Scientist: This site on an NHL repeat protein from Adineta steineri mixes greasy side chains with charged and polar ones. How does a nanobody cover the first kind without stranding the second away from water?

The target is: MNVTSCFGLFVDINDSLYCSMCDDHQVVKRSPNDPLMASNRVAAGIGRAGSASNQLNNPVGIFVDVNMDLYVADSFNNRVQLFQPGELNGLTVAGSKSLNPTITLGYPTGILLDAEKYLFIVDRGNHRIVGSGLNGFRCLVGCDGRGSQSNQLSNPFSFSFDRSGNMFVTDESNHRIQKFQYFKESCEKIKKKNYHRKLG

The starting nanobody is: DVQLQESGGGLVQAGGSLRLSCAASGSILNLSVMGWWRQAPGKEREFVARIIGGTTPSLADSVKGRFTISIDSAENTLALQMNRLKPEDTAVYYCFAYRFRKYWGQGTQVTVSS

Modelled complex:
């Protein structure tokens, strides 16, 4: 596996390496027990760009959880797909044609789960980070449009949480890494927003 | 939060039938995907069946024609009807749900004797 051609890399709890082959429209996997000369296994996608449940289009971000469930940012299909072991067809868990009420995505790139297993997405084309919670998706960072101000992002590509729950975002077109405090959804924030809207 | 609880597992002879049930603590109609996965000793957890949007079933090739998945909205349960059981169907069966995150049940043992 040539890791320098991977748009996303991920190592699962069994030390298997996953690589998103953006131009090949698939995610490949290599396990530590594989023979040195063995071909990489296809973990998602059929090698042709498309929007069917078993297809991908320019996949980028990868996350694999402890159940070996594979989350893929299916960037050019504006969705996040979940592929479960033994099933070739993914489930759309965010974005275009999702069965859950979701926020509209634009070329998602980075993805990860928080400690409570909720999905967080770098919504690159909309210049923001969105996250799921008990009541659905919400904007977390970059919610006032594209820009270079401290509350704005421009073509973000990836992010991570530190141990304190701070978000570190690669704000690519602003040539910086931004640090943000993450606040879980709460009724107090909802009440404050509604009060301002009532006065407007 | 959704909590899932399986029931209906047990010991059955080959060729027999079992019906698994999964009760959800929240409204099952609010879940976009419900399903069943199984794990045999020494093997990875594998897909058995799922129902998408409450109406569209999908089954693994190994169980097509033998298993049926359904939702009983009045009982707020997901069911798996398993017919013509084989020893290779022996596993712990897990109820699975998705709504903005994954939820798993604790599992129920199914043992098929030859």
């Amino acid at each position: 596996m040539n890791v320098t051609s991977c748009f996303g890399l991920f190592v699962d709890i069994n030390d298997s390496l996953y690589c998103s082959m953006c131009d090949d429209h698939q995610v490949v996997k290599r396990s530590p027990n594989d023979p040195l000369m063995a071909s990489n296994r296809v973990a998602a996608g059929i090698g042709r760009a498309g929007s069917a449940s078993n297809q991908l289009n320019n996949p980028v971000g990868i996350f694999v959880d402890v159940n070996m469930d594979l989350y893929v940012a299916d960037s050019f299909n504006n969705r996040v797909q979940l592929f479960q072991p033994g099933e070739l067809n993914g489930l759309t868990v965010a974005g275009s044609k999702s069965l859950n009420p979701t926020i509209t995505l634009g070329y998602p790139t980075g993805i990860l789960l928080d400690a409570e297993k909720y999905l967080f997405i770098v919504d690159r084309g909309n210049h923001r980070i969105v996250g799921s919670g008990l009541n659905g998706f919400r904007c977390l960072v970059g919610c006032d449009g594209r820009g270079s101000q401290s509350n704005q992002l421009s073509n973000p590509f990836s992010f991570s949480f530190d141990r304190s729950g701070n978000m570190f975002v690669t704000d690519e077109s602003n040539h910086r890494i931004q640090k943000f405090q993450y606040f879980k959804e709460s009724c107090e924030k909802i009440k404050k927003k509604n009060y301002h809207r009532k006065l407007g | 939060d959704v909590q899932l609880q399986e029931s209906g597992g047990g010991l059955v002879q080959a060729g027999g039938s079992l019906r698994l049930s999964c009760a959800a603590s929240g409204s099952i109609l609010n879940l976009s995907v419900m399903g069943w996965w199984r794990q045999a000793p020494g093997k990875e957890r594998e897909f058995v069946a799922r129902i998408i949007g409450g109406t569209t079933p999908s089954l693994a090739d190994s169980v097509k024609g033998r298993f049926t998945i359904s939702i009983d909205s009045a009982e707020n349960t997901l069911a798996l009807q398993m017919n013509r059981l084989k020893p290779e169907d022996t596993a712990v069966y897990y109820c699975f749900a998705y709504r903005f995150r994954k939820y798993w049940g604790q599992g129920t043992q199914v043992t098929v004797s030859s």

Colleague: We can ask that swap by swap, comparing each candidate with the parent, the best design so far. All structures and binding changes here come from computation, not measurement. Numbering runs sequentially along each chain, without an antibody scheme.

Scientist: Would Tyr98→Arg in the binder's CDR3 be a gain or a loss?

Colleague: A large predicted loss. Tyr98 rests on the target's Leu82 and Val93, a hydrophobic patch that probably suits a charge poorly. The candidate has no reliable pose, so its contacts are unknown.

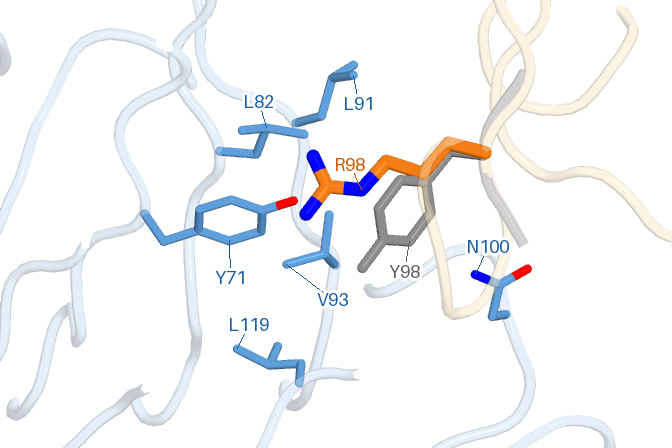
Tyr98→Arg overlaid on the parent's pose near target Leu82 and Val93, with the old side chain gray, the new orange and target residues blue. Throughout, dashed lines are the polar contacts of just the one model drawn; the text counts only contacts that most of the models share.

Scientist: How does Arg99→Leu, next door, compare with the parent?

Colleague: It probably underperforms badly, and cannot be placed with confidence. Arg99 only grazes the target's Asn100, so the contacts don't explain the drop.

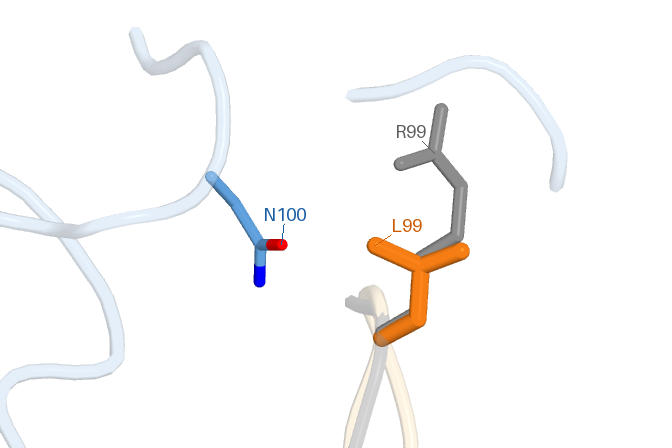
Arg99→Leu overlaid on the parent's pose beside target Asn100.

Scientist: How would Phe96→Ser, Phe100→Leu and Arg101→Tyr, all in CDR3, change engagement?

Colleague: They are predicted to weaken it greatly. In the parent, Phe96 lies against the target's Gln84, Phe100 against its Asn100 and Asn135 through Phe137, and Arg101 against Lys117 and Tyr118. No dependable pose emerges, and no single swap can be blamed.

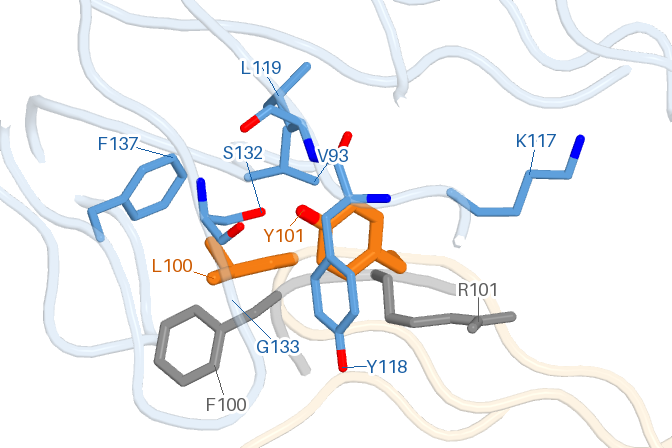
Phe100→Leu and Arg101→Tyr overlaid on the parent's pose near target Lys117, Tyr118 and Phe137.

Scientist: Is Tyr103→Gly, late in CDR3, a gain or a loss?

Colleague: A predicted loss, with an uncertain pose. Tyr103 just brushes the target's Tyr118, so its ring may matter more for supporting the loop.

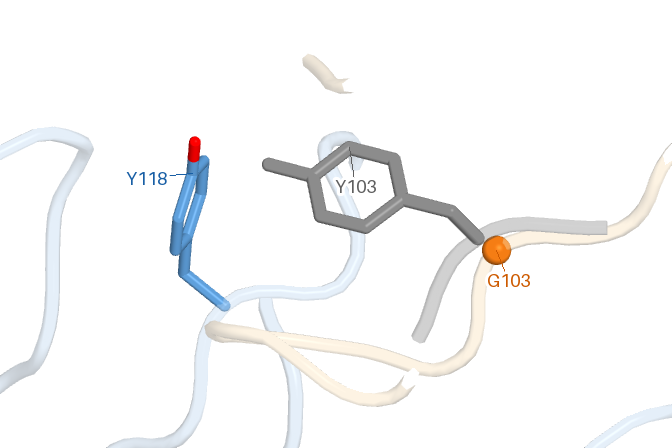
Tyr103→Gly overlaid on the parent's pose beside target Tyr118.

Scientist: How does Tyr103→Arg measure up?

Colleague: It probably falls short of the parent too, again without a trustworthy pose. A long side chain apparently cannot stand in for the ring.

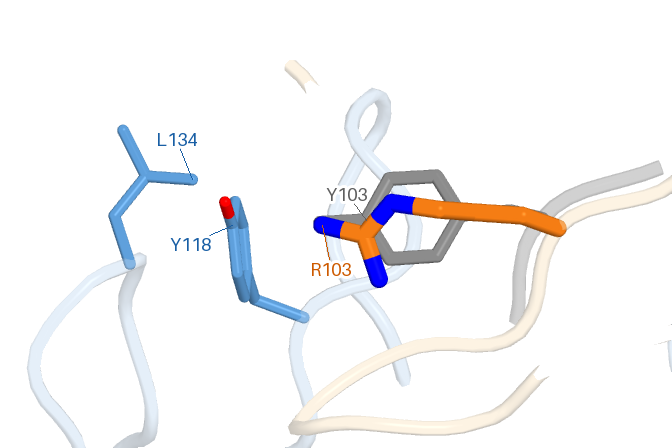
Tyr103→Arg near target Tyr118 and Leu134.

Scientist: What would Arg101→Phe alone do to engagement?

Colleague: Weaken it sharply in the prediction, leaving the pose unresolved. Besides its packing, Arg101 hydrogen-bonds to the backbone of the target's Glu116, which a phenyl ring cannot do.

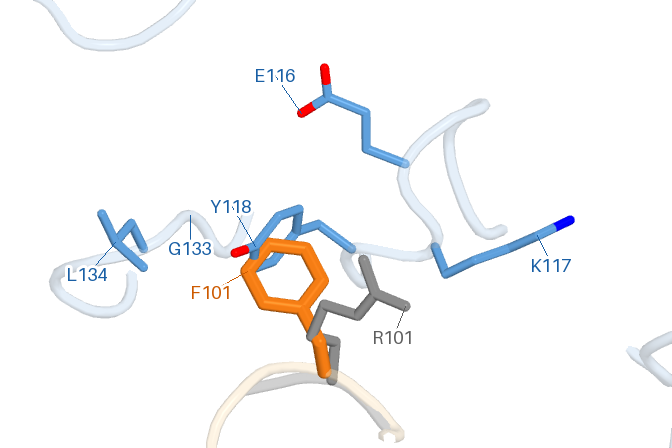
Arg101→Phe overlaid on the parent's pose near target Glu116, Lys117 and Tyr118.

Scientist: In CDR2, would Arg50→Ser, Ile52→Thr and Gly53→Ala be a gain or a loss?

Colleague: A heavy predicted loss, with no settled pose. Arg50 hydrogen-bonds to the backbone of the target's Asn89 and joins Ile52 on Leu91. Ile52 also covers Leu99, which Gly53 skims. Smaller polar residues may leave those leucines exposed, though the swaps cannot be separated.

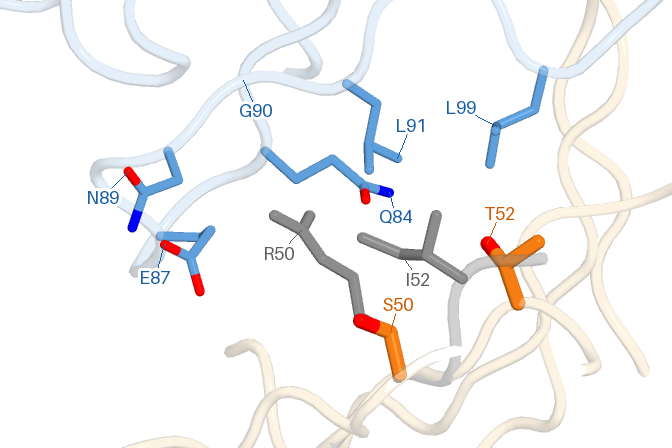
Arg50→Ser and Ile52→Thr overlaid on the parent's pose near target Asn89, Leu91 and Leu99.

Scientist: Evaluate Arg101→Trp against the parent.

Colleague: It probably does far worse, and its placement is unclear. Tryptophan can donate a hydrogen bond, but its rigid ring presumably cannot copy arginine's flexible reach to the target's Glu116 backbone.

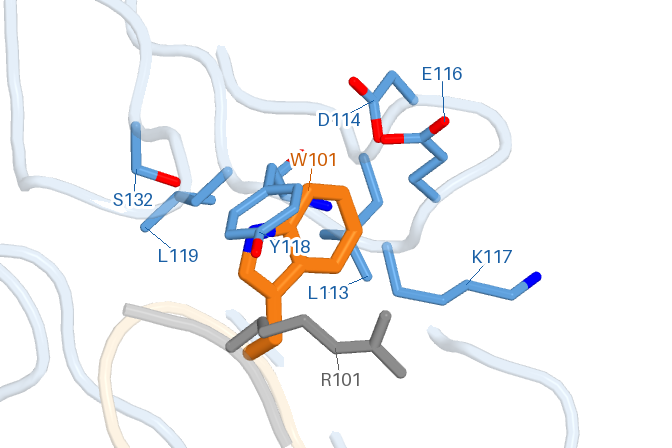
Arg101→Trp overlaid on the parent's pose near target Glu116, Lys117 and Tyr118.

Scientist: How would Tyr98→Leu with Arg99→His change engagement?

Colleague: The pair is expected to weaken it severely, and yields no convincing pose. Leucine keeps a hydrophobic side chain but may cover the target's Leu82 and Val93 less well than a ring. Losing Arg99 could also be responsible.

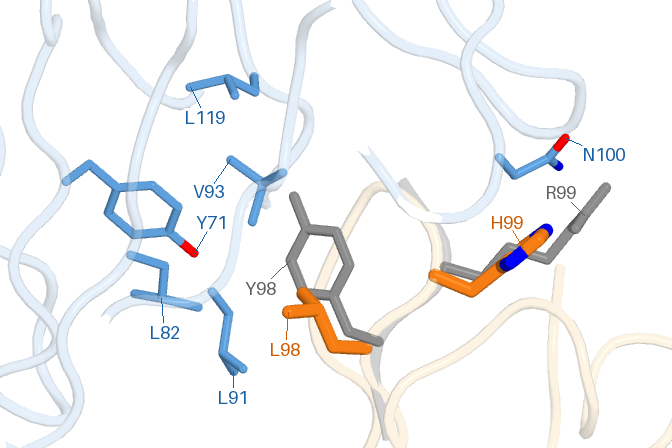
Tyr98→Leu and Arg99→His near target Leu82, Val93 and Asn100.

Scientist: Gain or loss for the binder's Phe100→Asn?

Colleague: A predicted loss, with the pose in doubt. A small amide probably cannot replace the broad surface that phenylalanine lays against the target's Gly136 and Phe137.

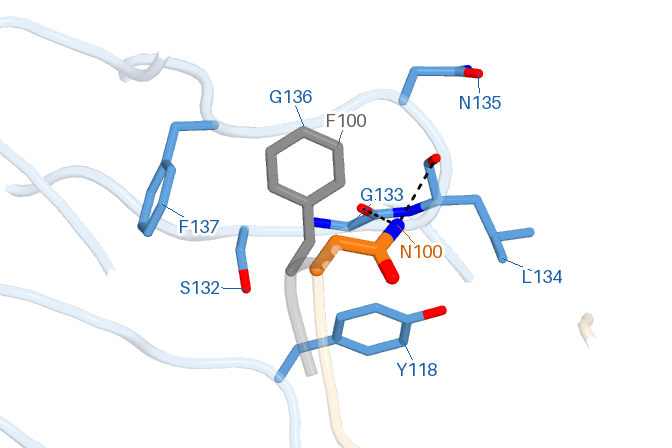
Phe100→Asn near target Asn135, Gly136 and Phe137.

Scientist: How do Gly53→Phe, Phe100→Trp and Arg101→Thr together compare with the parent?

Colleague: They probably underperform it by far, and no firm pose appears. The added bulk may crowd the interface, but losing Arg101's reach could be enough, so this says little about tryptophan itself.

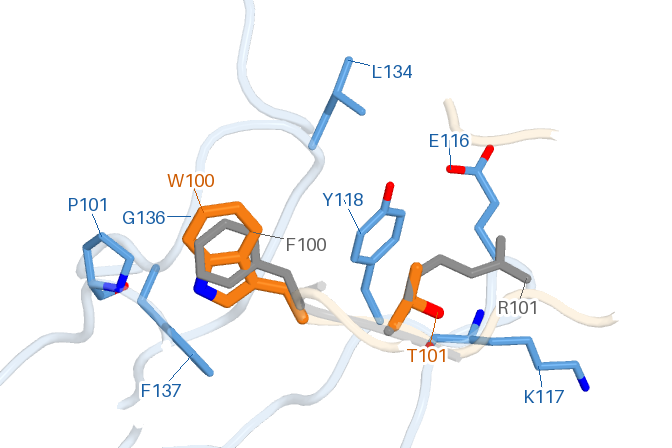
Phe100→Trp and Arg101→Thr overlaid on the parent's pose near target Glu116, Tyr118 and Phe137.

Scientist: How would Val33→Ala in CDR1, with Phe100→Tyr, change engagement?

Colleague: They strengthen predicted engagement, and this candidate becomes the parent. Ala33 still touches the target's Leu91. Tyr100 keeps phenylalanine's packing and its backbone hydrogen bond to the target's Ser132, while adding contact with Tyr118 and a hydrogen bond to the Pro101 backbone. The hydroxyl plausibly helps, although neither swap appears alone.

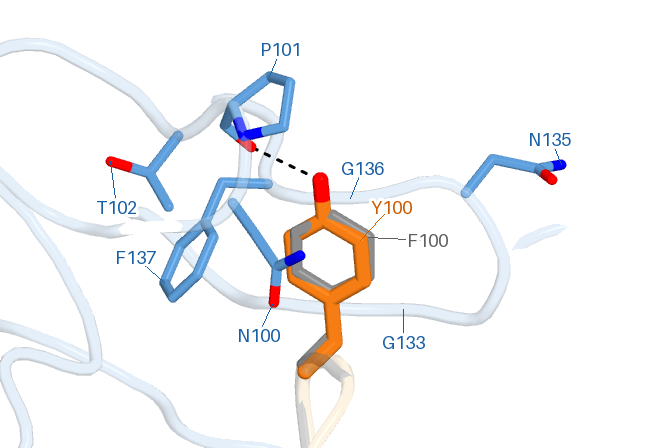
Phe100→Tyr near target Asn100, Pro101 and Phe137.

Scientist: Would Lys102→Leu in CDR3 be a gain or a loss?

Colleague: A predicted gain, so it carries forward. Lys102 forms salt bridges with the target's Asp65 and Asp69 and a hydrogen bond with Asn67. Leucine gives those up but keeps the packing on Asp69 and Leu82. Elsewhere, the binder's Ile52 loses touch with the target's Leu99. Perhaps the salt bridges do not repay the cost of stripping water from lysine, while leucine covers Leu82 cheaply.

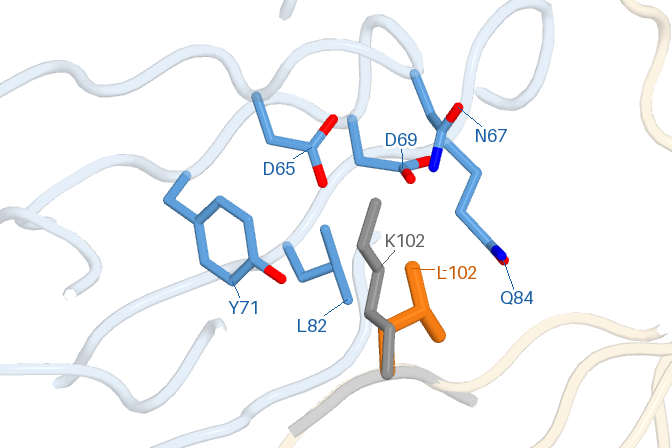
Lys102→Leu near target Asp65, Asp69 and Leu82.

Scientist: Evaluate Leu29→Ser in CDR1, Thr56→Glu in CDR2 and Leu102→Met together.

Colleague: They probably outperform the parent, and all three are kept. Binder positions 29 and 56 make no lasting target contact before or after. Met102 stays on the target's Leu82 and leaves Asp69, perhaps sparing that charge a greasy neighbour. The contacts don't reveal which swap helps.

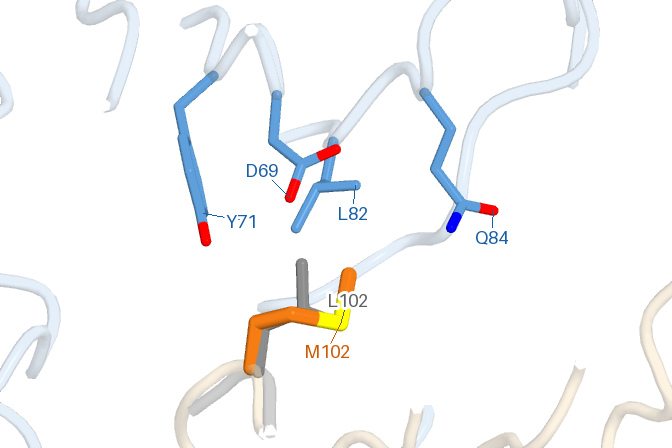
Leu102→Met near target Asp69 and Leu82.

Scientist: What would Asn30→Asp in CDR1, with Tyr98→Ile, do to engagement?

Colleague: Weaken it greatly, by prediction. Asp30 loses a faint contact with the target's Asn100. Where Tyr98 sits firmly on the target's Leu82 and Val93, isoleucine merely grazes Leu82, Leu91 and Asn100. The binder's Tyr100 also loses its bond to the Pro101 backbone. The ring may brace the loop, though Asp30 could share the blame.

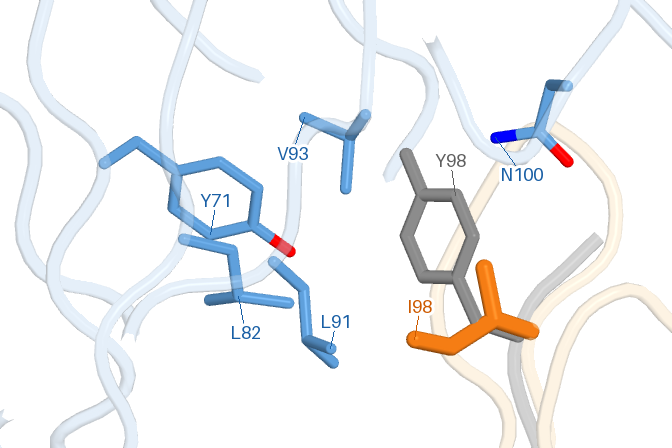
Tyr98→Ile near target Leu82, Leu91 and Val93.

Scientist: Would Tyr100→Asn with Met102→His be a gain or a loss?

Colleague: A large predicted loss. The new asparagine keeps the target's Tyr118 and Ser132 and hydrogen-bonds to the Gly133 and Leu134 backbones, but abandons Asn100, Pro101, Gly136 and Phe137. His102 leaves Leu82 to hydrogen-bond with Asp65, Asp69 and Tyr71. The new polar bonds apparently cannot make up for the lost packing.

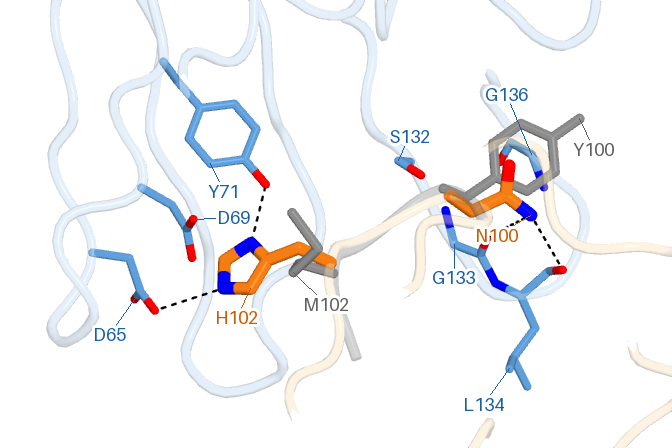
Tyr100→Asn and Met102→His near target Asp65, Asp69, Tyr71 and Gly133.

Scientist: Which design comes out best overall?

Colleague: The one carrying Leu29→Ser, Val33→Ala, Thr56→Glu, Phe100→Tyr and Lys102→Met. It is predicted to bind far better than the start, with a confidently modelled interface.

Its sequence is: DVQLQESGGGLVQAGGSLRLSCAASGSISNLSAMGWWRQAPGKEREFVARIIGGTEPSLADSVKGRFTISIDSAENTLALQMNRLKPEDTAVYYCFAYRYRMYWGQGTQVTVSS

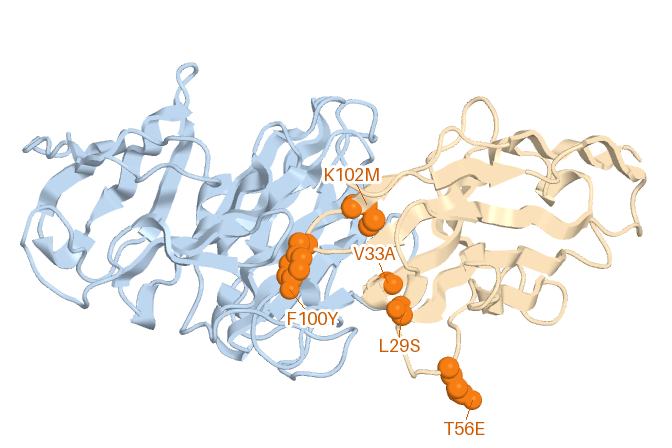
The whole final complex, with the target pale blue, the binder pale orange and side chains that differ from the start as orange spheres.

Scientist: So what does this target want from a binder?

Colleague: The predictions favor a CDR3 with two well-seated rings: Tyr98 on the target's Leu82 and Val93, and Tyr100 against Phe137, hydrogen-bonded to the Pro101 backbone. They favor Arg101 for reaching the target's Glu116 backbone, and methionine or leucine at binder position 102 to cover Leu82. Arg99, which in the final model bonds to the target's Leu134 backbone, and Tyr103 are worth keeping despite their faint starting contacts. In CDR2, Arg50 and Ile52 cover the target's Leu91, with Ile52 back on Leu99, though their evidence comes only from a combined swap.

The predictions argue against replacing the binder's Tyr98 with a charged or aliphatic residue, putting a ring at 101, or trading the ring at 100 for a small amide. They also caution against chasing the target's Asp65 and Asp69 from position 102, where hydrophobic packing appears to be worth more than salt bridges.